The binder, a nanobody, covered a mostly helical surface on a DUF3175 domain-containing protein from Comamonadaceae, along with a little of the adjoining loops. All the structures and binding effects described here were predicted by computation, and none was measured.

Target sequence: MTDTELTFTTALARVKFPPRCSCLKFVDSMVWFSQTRRGKQLTPAQSKYLASCVIRFQRQINANLVERARKELERLKAAEQGGGGAA

Starting nanobody: QVQLVEYGGGSVQAGGYLRLSCVASGSTSGLSMAGWYRQAPGKERELVASIYDETNIEYADSVKGRFTISRDNAKNTVYLQMNSLKPEDTAVYYCAAMLFGRRRSPYWGQGTQVTVSS

Folding the sequences together gives this model.
Amino acid sequence: MTDTELTFTTALARVKFPPRCSCLKFVDSMVWFSQTRRGKQLTPAQSKYLASCVIRFQRQINANLVERARKELERLKAAEQGGGGAA
Amino acid sequence: QVQLVEYGGGSVQAGGYLRLSCVASGSTSGLSMAGWYRQAPGKERELVASIYDETNIEYADSVKGRFTISRDNAKNTVYLQMNSLKPEDTAVYYCAAMLFGRRRSPYWGQGTQVTVSS
């Protein structure tokens, strides 16, 4: 996990989720990985979803960190050569 | 306060089986992520198995096909069925769990010794 992904995970660890929230399993697994320190590398899809979870829960997260998540999501989409724009 | 307590550790001969349980007490919140870790002398603590629900289960490669993790949400309990035990499974086994409605940080049990003799 990158330093940015660890920062997003740390913020999401403090979020109060609804019991059946679709993000919840993913966030719990990210927190679990961060605690084991096994250095698992996230896929691009996982990195994008992590950033999108920060944006989704922006009311419980520092606004500067939410803005970092928006920029990171844009960076990841651009790295896919604009593939997110057409299909 | 929240406590995790492991049960079912002990000594067994190679090829035998044990069933561990981990009971979470001190909270009305249910378990979200839960799992078992182990630490042998001189080694780092390693994941054995983790569970979120019946469709989100992970095992260490060294235990796949031999160990089964399960949970009982009504009892806030996580189980580890350990079959076909080998001497290399000898370790202290720790339960870890995260609770809904709490900060997302694992709580840890005190550990239970599992010893497998050849």
């Amino acid at each position: 996990m990158t330093d940015t992904e660890l920062t997003f995970t740390t913020a999401l660890a403090r979020v109060k989720f609804p019991p059946r929230c679709s993000c919840l399993k993913f966030v719990d697994s990210m927190v679990w990985f961060s605690q084991t320190r096994r250095g698992k590398q996230l896929t691009p899809a996982q990195s994008k979803y992590l950033a999108s979870c920060v944006i989704r829960f922006q009311r419980q997260i520092n606004a500067n960190l939410v803005e970092r998540a928006r920029k990171e999501l844009e960076r990841l989409k651009a790295a896919e050569q604009g593939g997110g724009g057409a299909a | 306060q929240v406590q995790l307590v492991e049960y079912g550790g002990g000594s067994v001969q190679a090829g035998g089986y044990l069933r561990l349980s981990c009971v979470a007490s001190g909270s009305t919140s249910g378990l979200s992520m839960a799992g078992w870790y182990r630490q042998a002398p001189g080694k780092e603590r390693e994941l054995v198995a983790s569970i979120y629900d019946e469709t989100n289960i992970e095992y260490a490669d060294s235990v796949k096909g031999r160990f089964t993790i399960s949970r009982d949400n009504a009892k806030n309990t996580v189980y580890l069925q350990m079959n076909s035990l080998k001497p290399e499974d000898t370790a202290v086994y720790y339960c870890a769990a995260m609770l809904f409605g709490r900060r997302r940080s694992p709580y840890w049990g005190q550990g239970t010794q599992v010893t497998v003799s050849s």

Numbering runs sequentially along each chain and follows no antibody scheme. At the start, the binder's M33, Y37, S50, A96 and P106 gathered around target W32, while its S32, Y52, M98 and R104 contacted target D28.

## Candidate 1

Introduced into the binder, S32I+S50T+R104S left the predicted affinity about the same. In CDR1, I32 packed against target D28 where serine had donated a hydrogen bond, and in CDR2, T50 kept the contact with target W32. Shortening CDR3's R104 to serine gave up a salt bridge to D28 and packing on target A13 and F17.

However, the neighboring R103 formed its own bridge to D28, and binder Y52 added a hydrogen bond to it. That compensation may explain the tie. The starting design stayed in place.

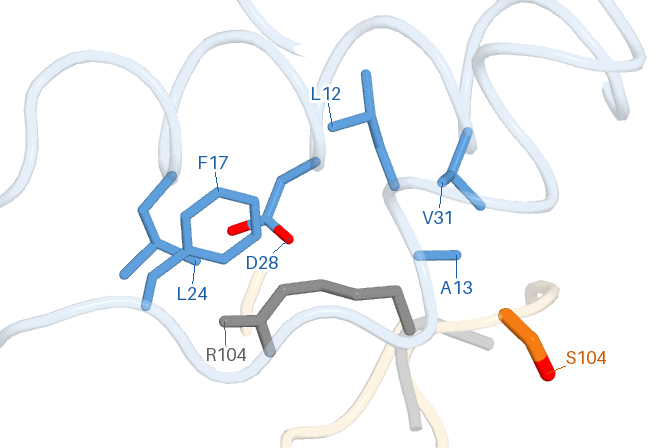
R104S is shown near target A13, F17 and D28, with the old side chain in gray, the new one in orange and target residues in blue. Each close-up shows one of several predicted models, with close polar atoms joined by dashes; only those that persist from model to model count as bonds in the text.

## Candidate 2

Predicted binding for M33I+A34S+F100R was stronger than for the starting design. In CDR1, M33 had packed on target S29 and W32, whereas I33 packed on D28 and W32. Position 34 only grazed W32 before and after, and position 100 in CDR3 made no lasting contact either way.

A stiffer, branched side chain may have suited the space beside the tryptophan, although no edit was tested alone. All three were carried forward.

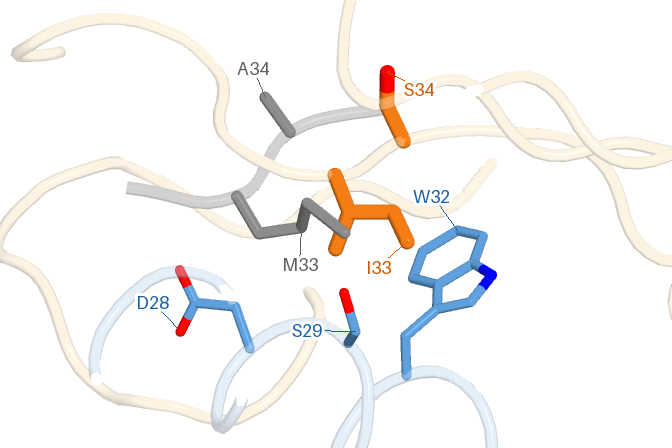
M33I and A34S are shown with target D28, S29 and W32.

## Candidate 3

With Y52N+N56W+A96R, modelled binding deteriorated sharply relative to the best design so far. In CDR2, Y52 had rested on target K25, which N56 only brushed. In CDR3, A96 had packed against target W32.

The variant could not be placed reliably, so its new contacts were unknown. Forcing a long, charged arginine into an alanine's space was a plausible cause, as was losing the tyrosine ring. The edits were dropped.

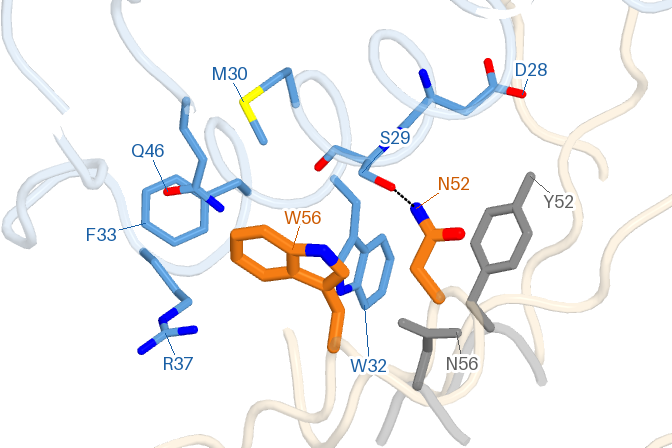
Y52N and N56W are shown with target residues including D28, S29, W32 and F33.

## Candidate 4

The S32M+S50Q+R104L variant probably bound less strongly, according to the prediction. M32 replaced a hydrogen bond to target D28 with packing, and Q50 swapped packing on target W32 for a hydrogen bond. L104 lost arginine's bridge to D28 and its contact with A13, merely skimming target V31.

The binder also shifted. Its framework residues Y37 and L47 came off W32, though Y37 found target T36 and Y52 gained contacts with D28. Unlike in candidate 1, no replacement salt bridge appeared, which may have mattered. Nothing was kept.

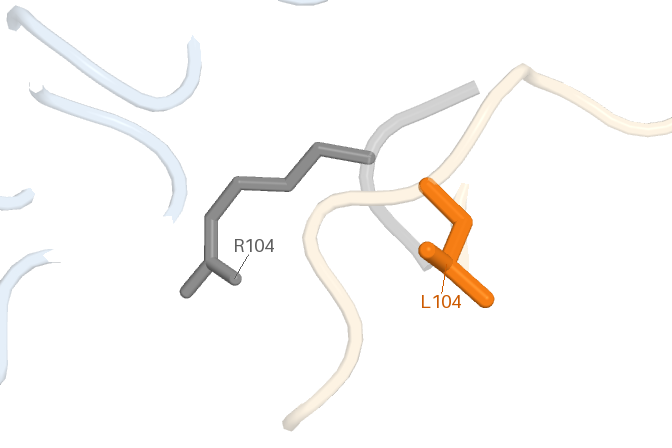
R104L is shown with the old binder laid onto the new pose, with no target residue near enough to draw.

## Candidate 5

Given G35V+Y52V+N56S, the model expected greatly diminished binding. G35 in CDR1 had been just within reach of target W32, while Y52 and, faintly, N56 had touched target K25.

No dependable pose emerged. Valine might have crowded the tryptophan at position 35, or been too short at 52 to lie along the lysine's hydrocarbon stem. The set was discarded.

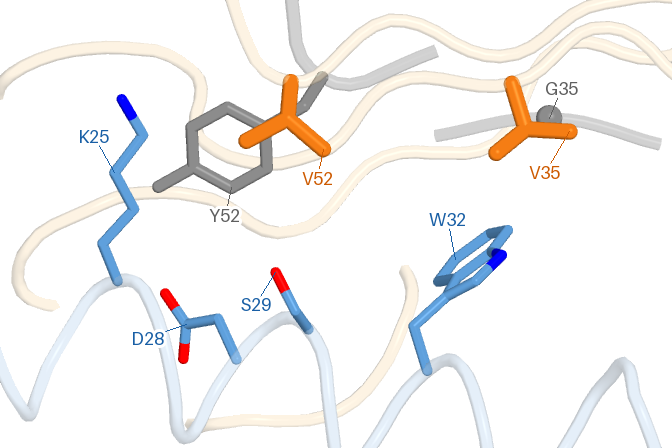
Y52V and G35V are shown with target K25, D28, S29 and W32.

## Candidate 6

N56G+R104H+P106E gave a far weaker predicted affinity. N56 had made little contact, but in CDR3, R104 had bridged to target D28 and packed on A13, and P106 had rested against target Q35.

The new binding mode was uncertain. Histidine is shorter than arginine and mostly neutral, so it would replace that bridge poorly, and glutamate may have put a charge where nonpolar packing was preferred. These edits were not retained.

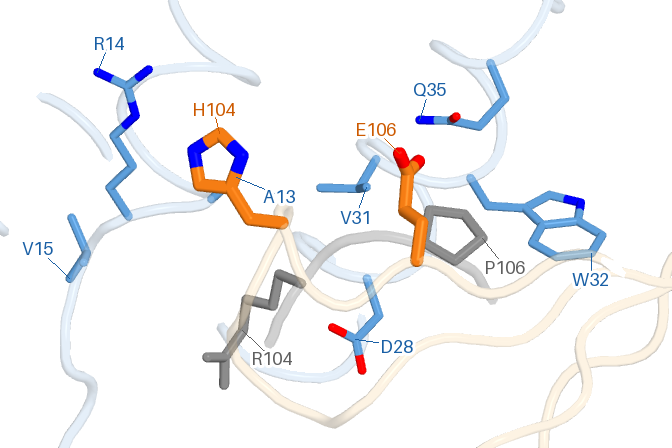
R104H and P106E are laid onto the earlier design's pose, near target A13, R14, D28 and Q35.

## Candidate 7

Binding for I33L+G35Y+Y52S was computed to be much weaker than for the best design so far. I33 had packed on target D28 and W32, G35 had lain at the edge of W32, and Y52 had leaned on K25.

Without a trustworthy pose, I could only suspect that tyrosine was too large for the glycine's place. Y52 had now been replaced in three badly scoring variants, but always alongside a much bulkier residue near W32, so its own importance stayed unresolved. The edits were rejected.

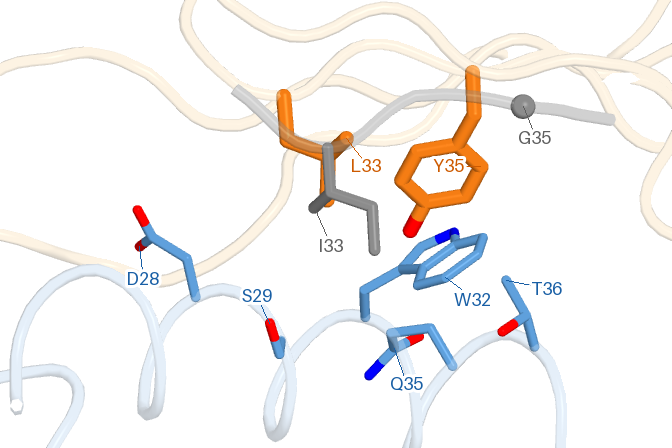
I33L and G35Y are shown with target D28, S29, W32, Q35 and T36.

## Candidate 8

For S32D+S50H+A97L, predicted binding fell steeply. Binder S32 had hydrogen-bonded to target D28, S50 had packed on target W32, and A97 in CDR3 had lightly touched the same ring.

The model found no convincing arrangement. The edits put an acid beside an acid and added bulk at two positions near W32, and their effects could not be separated here. None was carried forward.

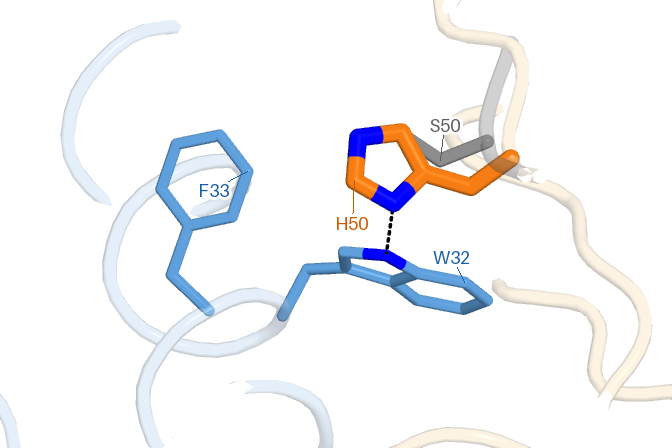
S50H is shown with target W32 and F33.

## Candidate 9

The D53E+E58P+A97G variant was predicted to bind less strongly. D53 in CDR2 had no persistent contact by this stage, and A97 only a marginal one. E58, also in CDR2, had packed on target F33 and formed a salt bridge with K40.

The pose was again unreliable. Proline cannot supply that charge and may have distorted the backbone, making E58P a reasonable suspect. The best design so far was unchanged.

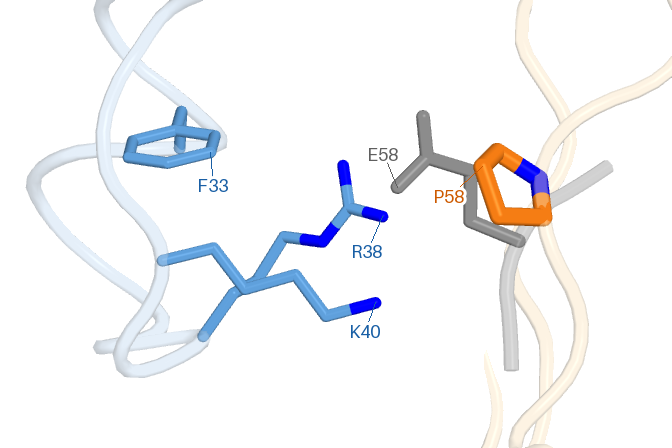
E58P is shown with target F33, R38 and K40.

## Candidate 10

Given E54W+R104E+P106V, the model expected improved binding. Position 54 in CDR2 had no stable contact before or after. R104 had bridged to target D28, whereas E104 paired with target R14, packed on A13 and R14, and made a backbone hydrogen bond to Q35. P106 had packed only on Q35, but V106 also reached W32 and T36 and made its own backbone hydrogen bond to Q35.

Elsewhere, binder E58 bridged to target R37 and R103 packed on A13. Binder Y37 and L47 left W32, with Y37 now hydrogen-bonding to T36.

The charge reversal probably worked because an oppositely charged partner lay within reach. Valine, unlike proline, also has a backbone NH to donate. The gain belonged to the set as a whole, and all three edits were kept.

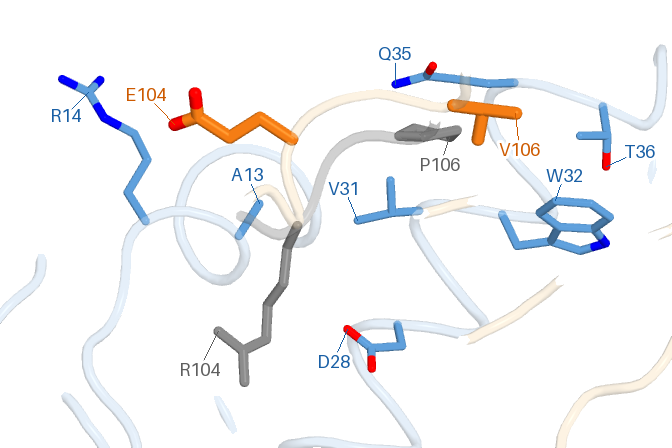
R104E and P106V are shown with target A13, R14, D28, W32, Q35 and T36.

## Candidate 11

Introduced alone, S32D left the predicted affinity essentially unchanged. Binder S32 now only grazed target D28, and aspartate placed a like charge close to it. Any repulsion seemed to cost little, which suggested that the other edits mattered more in candidate 8, although the background differed. Serine was retained.

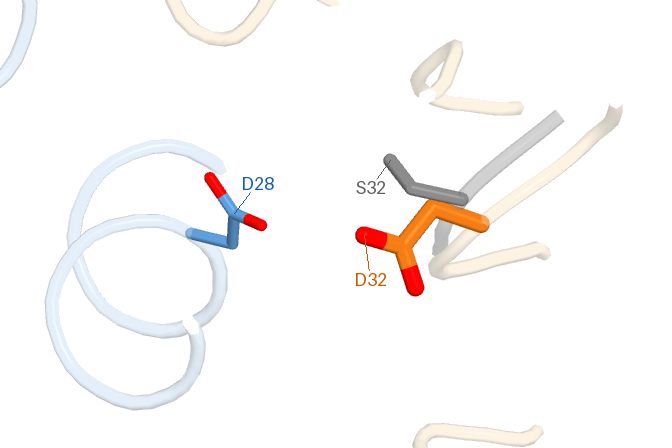
S32D is shown next to target D28.

## Candidate 12

Predicted binding for R103L was far weaker than for the best design so far. In CDR3, R103 had packed against target A13, F17, L24 and V27 while forming a salt bridge with D28. Leucine made only glancing contact with A13, D28 and V31.

This single edit suggested that being hydrophobic was not enough. Arginine's long stem could cover the nonpolar patch while its tip reached the acid, and leucine did neither job. R103 stayed.

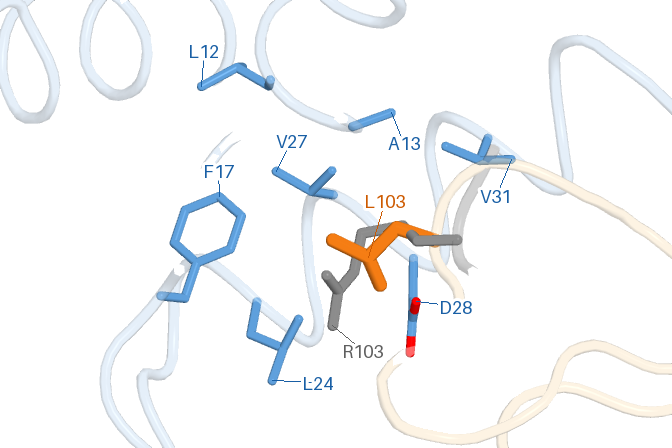
R103L is shown with target A13, F17, L24, V27, D28 and V31.

## Candidate 13

With I33P+A96D+S105N, modelled binding dropped heavily. I33 had packed on target D28, S29 and W32, and A96 on W32, while S105 in CDR3 had scarcely met Q35.

No credible pose was obtained. Proline may have disturbed the CDR1 backbone, and burying an aspartate against a tryptophan would be costly, much as with arginine in candidate 3. The edits were set aside.

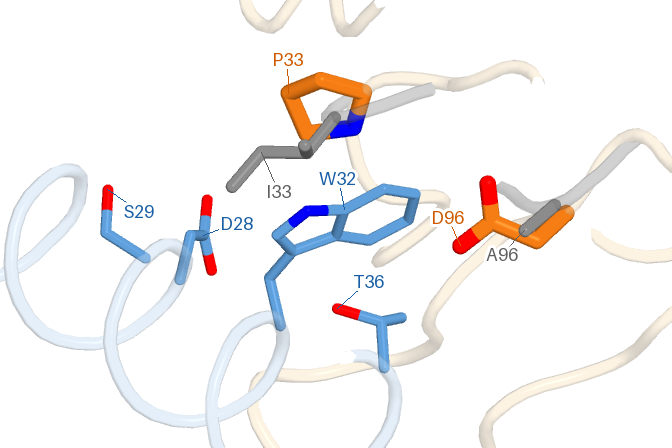
I33P and A96D are laid onto the earlier design's pose, near target D28, S29, W32 and T36.

## Candidate 14

The S105I variant probably bound far less strongly, going by the model. Serine had only brushed target Q35, and the variant had no well-defined pose, so the contacts did not explain the loss. Possibly a side chain branching close to the backbone upset the loop between binder E104 and V106. The edit was dropped.

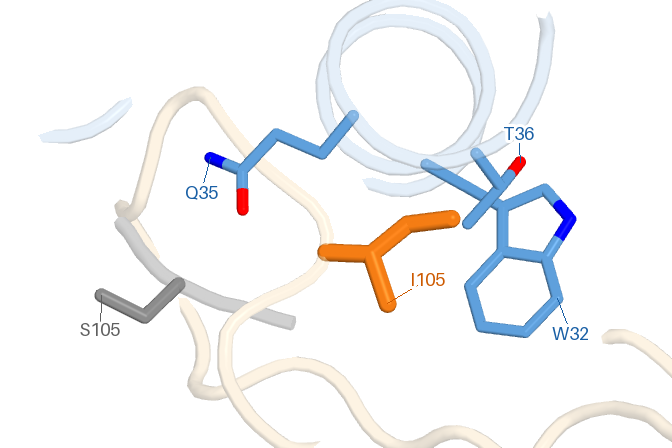
S105I is laid onto the earlier design's pose, near target W32, Q35 and T36.

## Candidate 15

Given M98L, the model expected stronger binding. In CDR3, methionine and leucine both packed on target D28, V31 and W32, so no new partner accounted for the gain. Leucine may have fitted more snugly, or given up less flexibility on binding. This edit, tested alone, was carried forward.

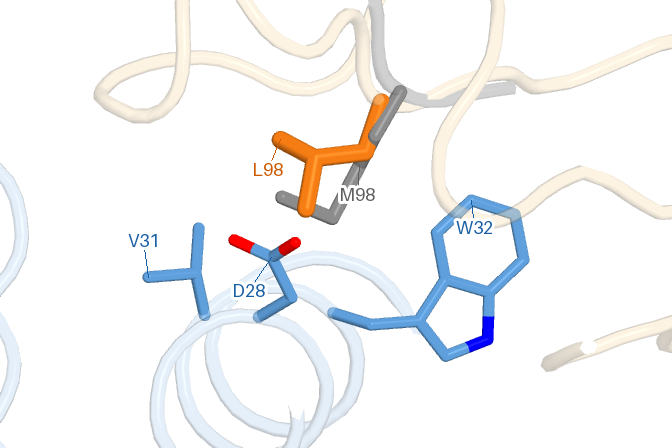
M98L is shown with target D28, V31 and W32.

## Candidate 16

Introduced together, S29F+T55G+S105Y improved the predicted affinity. Positions 29 in CDR1 and 55 in CDR2 had no consistent target contact before or after, and Y105 touched target Q35 as lightly as serine had. Binder I33 lost its contact with target S29, Y52 its packing on F33, and D53 a salt bridge with K25.

The contacts did not account for the improvement. Still, tolerance of tyrosine suggested that size alone was not isoleucine's problem at 105. All three edits were kept.

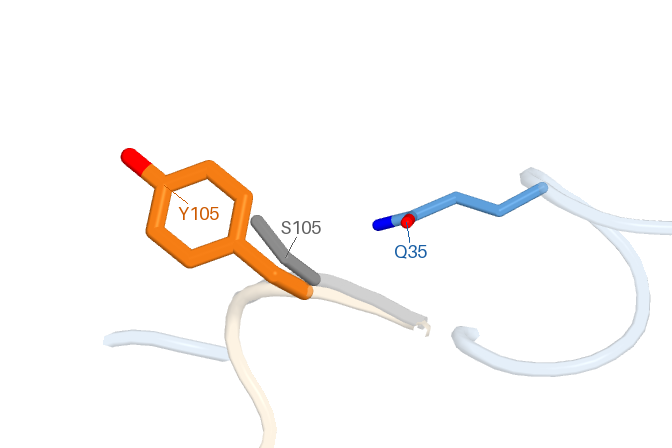
S105Y is shown beside target Q35.

## The resulting design

Candidate 16 was the overall best, with a confidently modelled interface and far stronger predicted binding than the start. It carried S29F+M33I+A34S+E54W+T55G+M98L+F100R+R104E+S105Y+P106V.

Final sequence: QVQLVEYGGGSVQAGGYLRLSCVASGSTFGLSISGWYRQAPGKERELVASIYDWGNIEYADSVKGRFTISRDNAKNTVYLQMNSLKPEDTAVYYCAALLRGRREYVYWGQGTQVTVSS

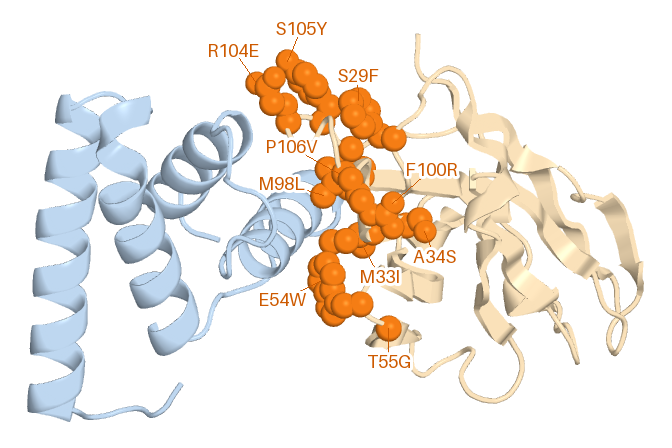
The whole final complex is shown with the target in pale blue, the binder in pale orange and the side chains that differ from the start as orange spheres.

The predictions favored compact nonpolar side chains around target W32, supplied by binder I33, A96, L98 and V106. They also favored well-placed charges: binder R103 against target D28 and the nonpolar patch at A13 and F17, E104 against R14, and E58 against R37. The clearest single-edit evidence supported arginine at 103 and leucine at 98.

Around that core, the favored design had backbone hydrogen bonds from binder 104 and 106 to target Q35, framework Y37 and W108 against T36, and W54 now packed on K25. Binder S32 hydrogen-bonded to D28, though that position appeared forgiving.

The predictions argued against leucine at binder 103 and isoleucine at 105. Less certainly, because those edits came in groups, they disfavored bulk at 35 and 97, charge at 96, proline at 33 or 58, and smaller replacements for Y52.